# Reading a nanobody interface on a bacterial HMA domain

A histidine sits on a strand of our target, in a surface otherwise rich in glutamate, aspartate and lysine. The target is an HMA domain-containing protein from a Flavobacteriales bacterium, possibly just one domain of it, and the binder is a 126-residue nanobody. Every structure and outcome here comes from prediction, with nothing measured in a lab.

Target sequence: MKSILITLLAVFTFSLAQAQEKSDKKISESTFHVDGVCKMCKKRIEDAALRISGVKLAEWNKSTKELRVIYKNTKTTEEEIQKAVSNRGHSTEKHEADTSAYKQLPNCCKYKDGVDTH

Starting nanobody: QVQLQESGGGLVQAGGSLTLSCAVSGLPLSDAVIGWFRQAPGKEREFVAAIRWASGRTYYTDSVKGRFTISRDNAKNTVFLQMNSLKPEDTAVYYCAALRGGNAGRLYNPDKYDYWGQGTQVTVSS

Numbering runs sequentially along each chain, with no antibody scheme applied. The histidine is the target's His33, and it faces the nanobody's CDR2 loop. Each variant adds one mutation to the current lead, meaning the best design so far, and is compared with it.

Variant 1. Were the binder to carry A104L, how would it fare? Its Ala104, in CDR3, lies against the target's Glu93, and their backbones share a hydrogen bond. Result: likely better than the starting design, so A104L is kept. Leucine makes the same contacts, which leaves the gain without an obvious cause. It may simply cover more of the glutamate's hydrocarbon stem.

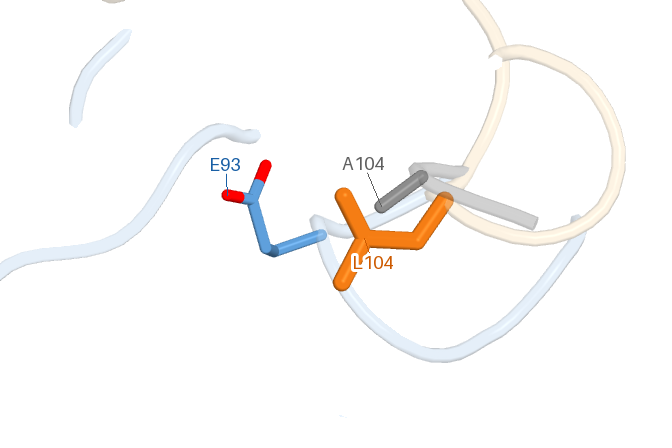
A104L beside the target's Glu93, with the old side chain in gray, the new one in orange and target residues in blue. Throughout, dashed lines are the polar contacts of just the one model drawn; the description keeps to bonds found in a majority of the models.

Variant 2. Assume S55L is introduced, replacing a CDR2 serine that rests against the target's Glu66. Is binding predicted to drop? Result: yes, steeply. The variant has no reliable placement on the target, so there are no new contacts to read. A bulky, greasy side chain may be hard to fit beside this charged strand.

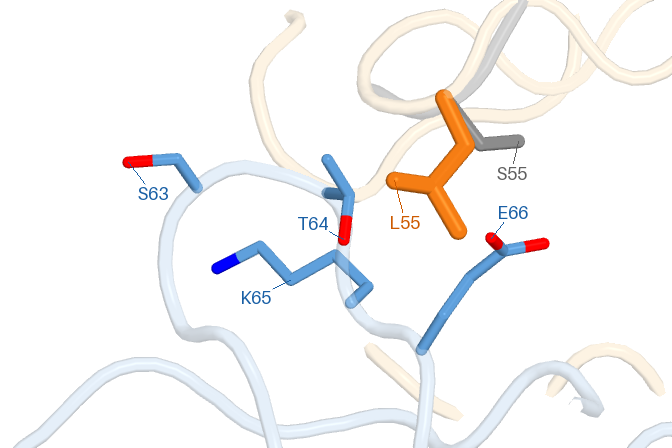
S55L overlaid on the earlier design's pose, near the target's Thr64, Lys65 and Glu66.

Variant 3. How does D31N alter the way the binder recognises the target? Asp31, in CDR1, forms a salt bridge with the target's Lys65. Result: predicted recognition improves, and D31N joins the current lead. Asn31 still touches Lys65 and now hydrogen bonds to the backbone of the target's Gly36, while the binder's Arg100 loses contact with Gly114. An amide can donate a hydrogen bond where a carboxylate cannot, which may be worth more than an exposed salt bridge.

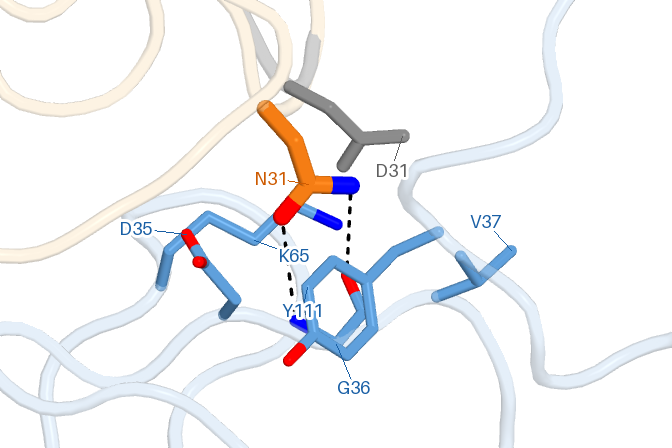
D31N among the target's Asp35, Gly36, Val37 and Lys65.

Variant 4. How would a binder with G102Y compare with the current lead? Gly102, in CDR3, hydrogen bonds through its backbone to the target's Asp35. Result: likely far worse. No convincing complex emerges. Glycine lets a loop approach closely and bend unusually, and an aromatic ring probably interferes with one or both.

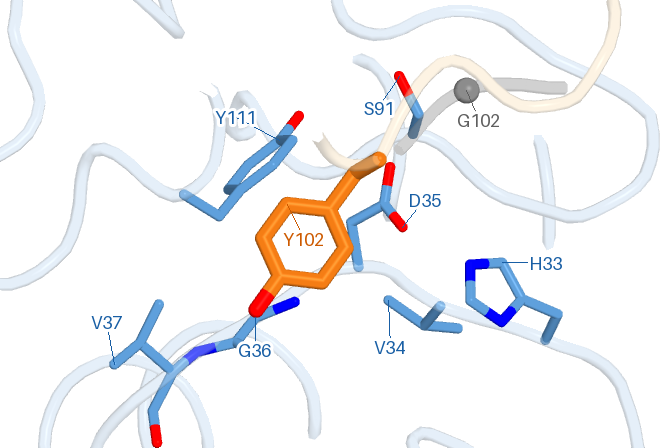
G102Y set on the earlier design's pose, with the target's His33, Asp35, Ser91 and Tyr111.

Variant 5. Suppose we make S30Y, at a CDR1 serine that only grazes the target's Lys65. Does predicted binding fall? Result: yes, it falls. Tyr30 settles against the target's Val37, a reasonable hydrophobic pairing, so the contacts do not explain the loss.

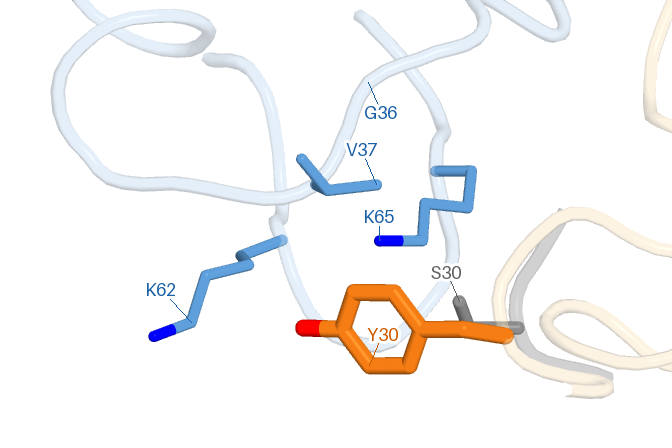
S30Y near the target's Gly36, Val37, Lys62 and Lys65.

Variant 6. What does L104E do to recognition? The binder's Leu104 leans on the target's Glu93 and shares a backbone hydrogen bond with it. Result: recognition is predicted to worsen. Glu104 keeps those contacts and adds a salt bridge to the target's Lys94, whose backbone also gains a hydrogen bond from the binder's Asn103. But the new negative charge lies close to Glu93, and that repulsion plausibly outweighs the additions.

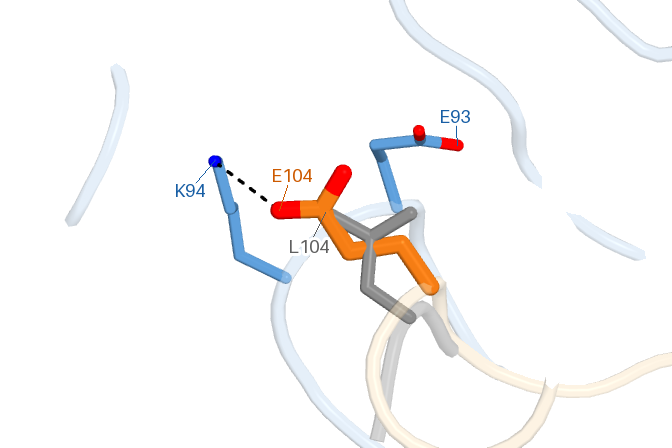
L104E next to the target's Glu93 and Lys94.

Variant 7. If the binder carried Y59F, how would it do? Tyr59, in CDR2, touches the target's Glu93 and hydrogen bonds to it. Result: likely far worse than the current lead. Phe59 hardly reaches Glu93, and its neighbours rearrange. The binder's Arg57 switches its salt bridge from Glu66 to Glu93, Ser55 meets Thr64, and Asn103 stops resting against Glu96. Since the mutation removes only a hydroxyl, that group appears to hold this region in register.

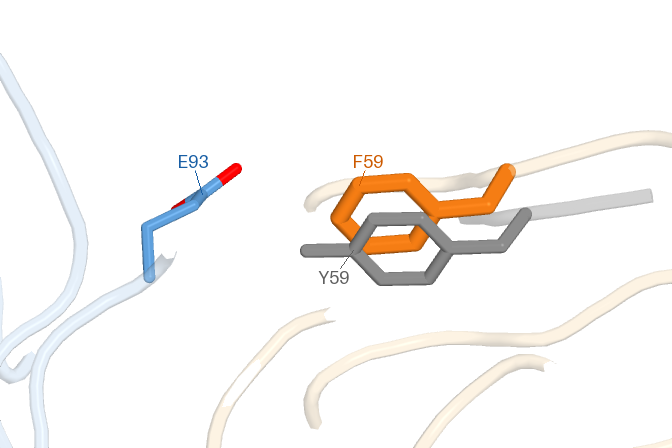
Y59F facing the target's Glu93.

Variant 8. Assume R52G is introduced. Arg52, in CDR2, lies against the target's His33, hydrogen bonds to it and forms a salt bridge with Glu93. Is binding predicted to drop? Result: yes, sharply. The nanobody no longer finds a dependable position. Glycine has no side chain, so the likely cause is the lost link between these two target residues.

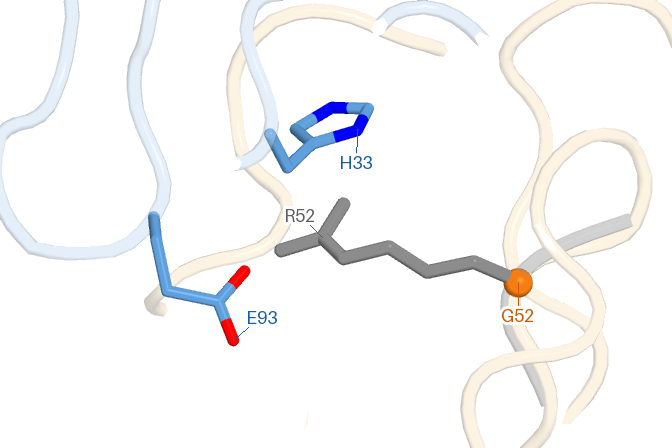
R52G superimposed on the earlier design's pose, opposite the target's His33 and Glu93.

Variant 9. How does G101R change recognition? Gly101, in CDR3, makes only glancing contact with the target's Asp35. Result: predicted recognition becomes much worse. An arginine near an aspartate looks attractive, yet no trustworthy binding mode appears. The loop may need glycine's flexibility here, or lack room for a long side chain.

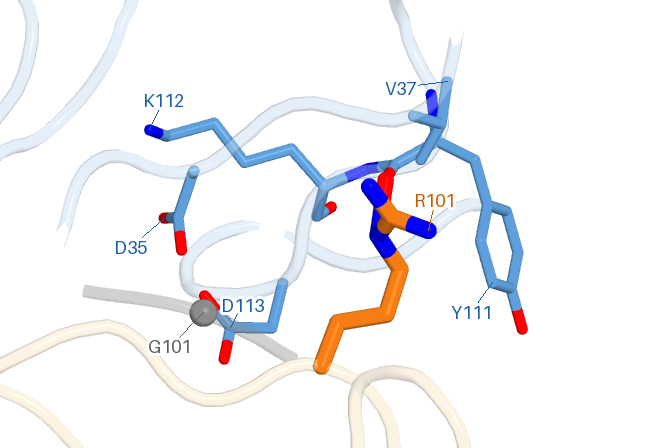
G101R with the target's Asp35, Tyr111, Lys112 and Asp113.

Variant 10. Were the binder to carry S55K, changing the CDR2 serine that touches the target's Glu66, how would it fare? Result: likely far worse than the current lead. Lysine could in principle pair with Glu66, but the complex is too uncertain to interpret. With leucine faring just as badly, size looks like the shared problem.

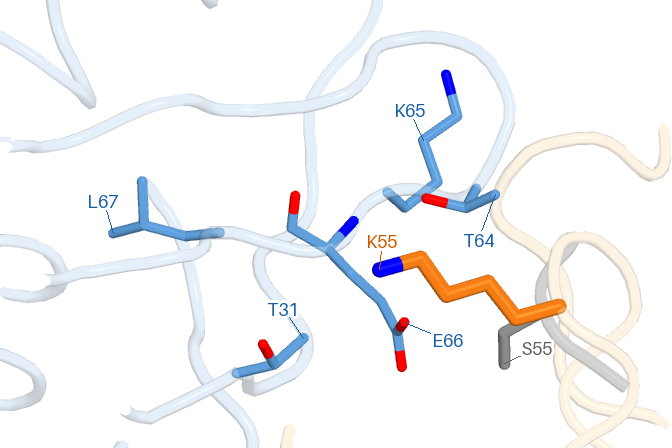
S55K placed on the earlier design's pose, near the target's Thr31, Lys65 and Glu66.

Variant 11. Take G102P, at the CDR3 glycine whose backbone bonds to the target's Asp35. Is binding expected to weaken? Result: yes, greatly. No credible docked arrangement is found. Proline restricts the backbone and has no amide hydrogen to donate. Together with the tyrosine result, this suggests that the position needs glycine's small size and freedom.

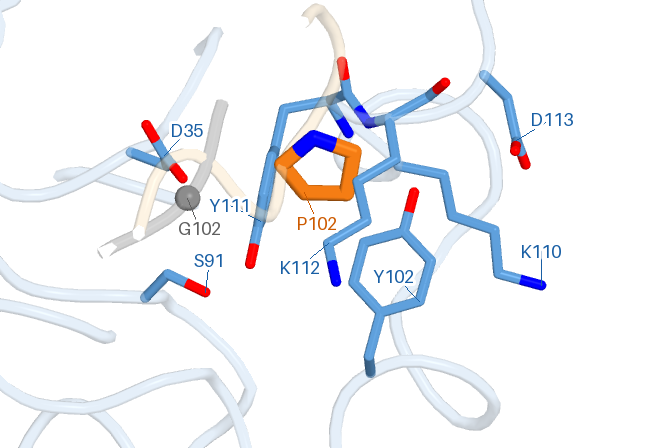
G102P overlaid on the earlier design's pose, with the target's Asp35, Ser91 and Tyr111.

Variant 12. How does N103K affect recognition? Asn103, in CDR3, nestles against the target's Lys94, His95 and Glu96, and its backbone hydrogen bonds to Glu96. Result: recognition is predicted to worsen severely. The binder's placement becomes uncertain. A compact amide may fit this stretch of loop in a way that a longer, positively charged chain cannot.

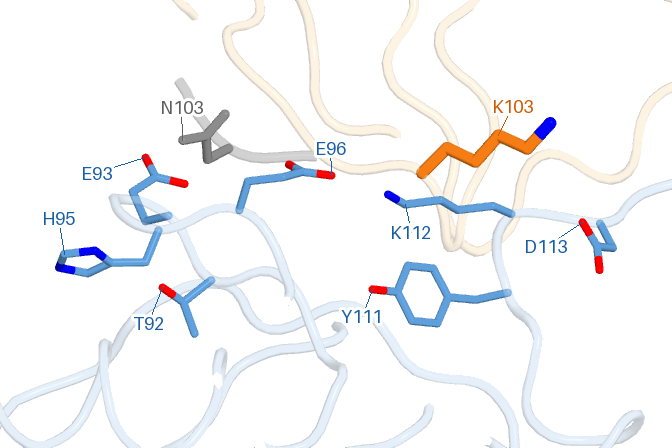
N103K set on the earlier design's pose, near the target's Glu93, His95 and Glu96.

Variant 13. How would a binder with R52M compare? The CDR2 arginine in question spans the target's His33 and Glu93. Result: likely far worse than the current lead. The prediction settles on no firm complex. Methionine offers much of arginine's reach without its charge or hydrogen bond donors, so filling the space seems insufficient.

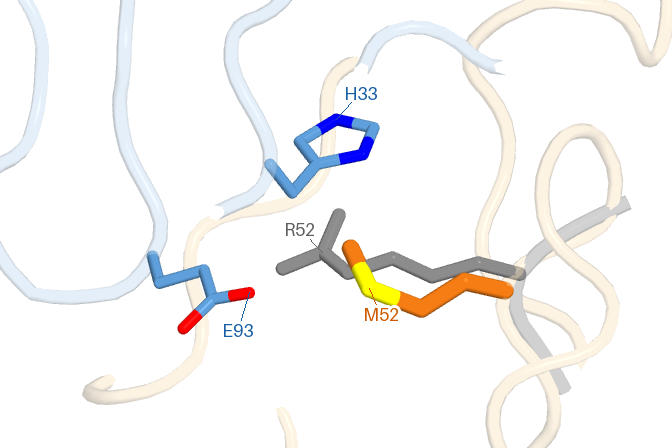
R52M opposite the target's His33 and Glu93.

Variant 14. Assume R106S is introduced. Arg106, in CDR3, touches the target's Glu96 and forms a salt bridge with it, while also sitting near Lys112. Is binding predicted to drop? Result: no, it is predicted to rise, and R106S is carried forward. Ser106 hydrogen bonds to Glu96. It probably helps by keeping a polar link to the glutamate while removing repulsion from Lys112.

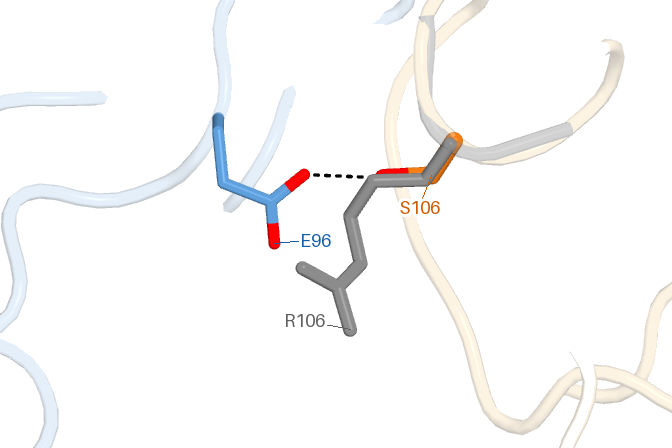
R106S beside the target's Glu96.

Variant 15. How does A54R alter recognition? Ala54, in CDR2, tucks against the target's Thr64 and Lys65. Result: modelled recognition is much poorer. Arg54 touches the same residues, so the contacts alone do not account for the drop. Extra bulk and positive charge beside a lysine are plausible culprits.

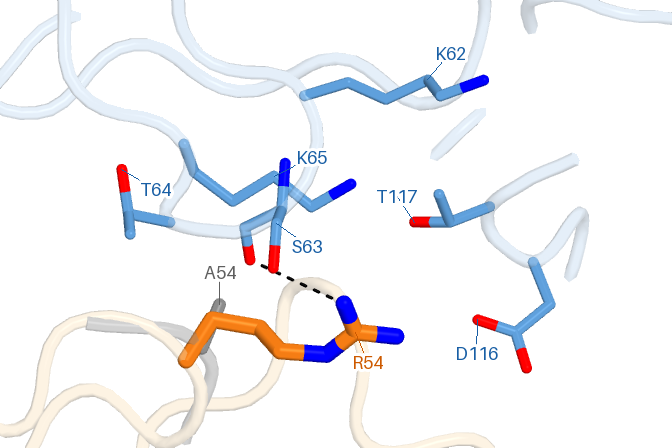
A54R near the target's Lys62, Thr64, Lys65 and Asp116.

Variant 16. Were the binder to carry R52H, replacing the CDR2 arginine that engages the target's His33 and Glu93, how would it fare? Result: likely far worse than the current lead. It cannot be placed with any assurance. Histidine can hydrogen bond, but it is shorter and mostly neutral. As with glycine and methionine, what seems to be missing is arginine's combination of reach, charge and donors.

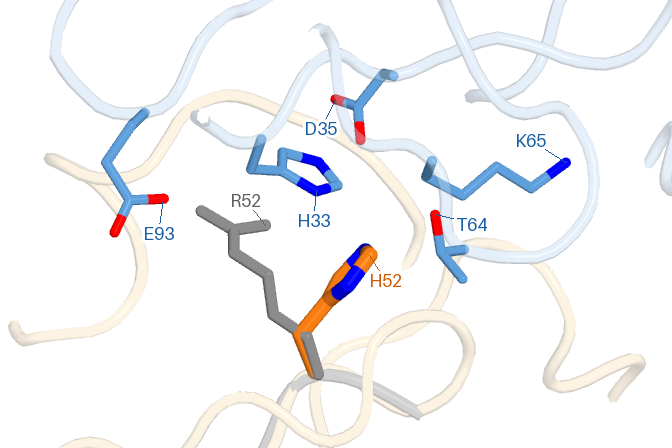
R52H superimposed on the earlier design's pose, with the target's His33, Asp35 and Glu93.

The best design overall combines D31N, A104L and R106S. It is predicted to bind far better than the starting nanobody, though confidence in its interface is only moderate.

Final nanobody: QVQLQESGGGLVQAGGSLTLSCAVSGLPLSNAVIGWFRQAPGKEREFVAAIRWASGRTYYTDSVKGRFTISRDNAKNTVFLQMNSLKPEDTAVYYCAALRGGNLGSLYNPDKYDYWGQGTQVTVSS

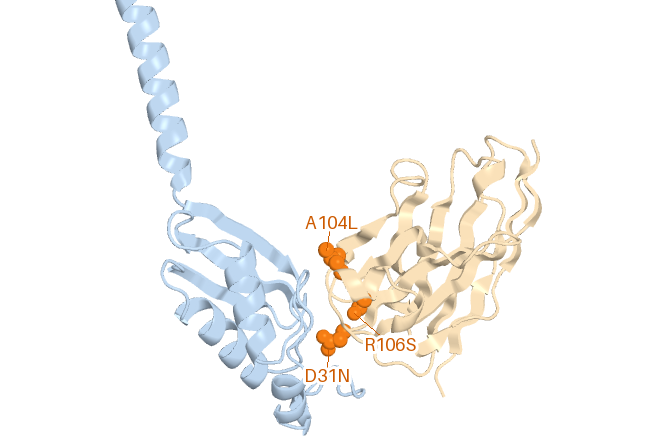
The whole final complex, with the target in pale blue, the binder in pale orange and the side chains that differ from the start as orange spheres.

So what does this target want? The predictions favor an interface built around its His33 and Glu93. The binder needs arginine at 52 to span them and tyrosine at 59 to offer Glu93 a hydroxyl, while an uncharged leucine at 104 covers the same glutamate. Along the target's Thr64 to Glu66, they favor the binder's small Ala54 and Ser55, with Arg57, never mutated here, pairing with Glu66. In CDR3, they favor glycines at 101 and 102 near the target's Asp35, and asparagine at 103 against Lys94 to Glu96.

Elsewhere, neutral hydrogen bonders come out ahead of charged residues: the binder's Asn31 for the backbone of Gly36, and Ser106 for Glu96. Serine is also preferred to tyrosine at 30, and in the final model it hydrogen bonds to the target's Asp116. The predictions argue against adding bulk at the binder's small residues 54, 55, 101 and 102, stiffening the glycine pair, or adding a charge for one salt bridge when a like charge sits next door.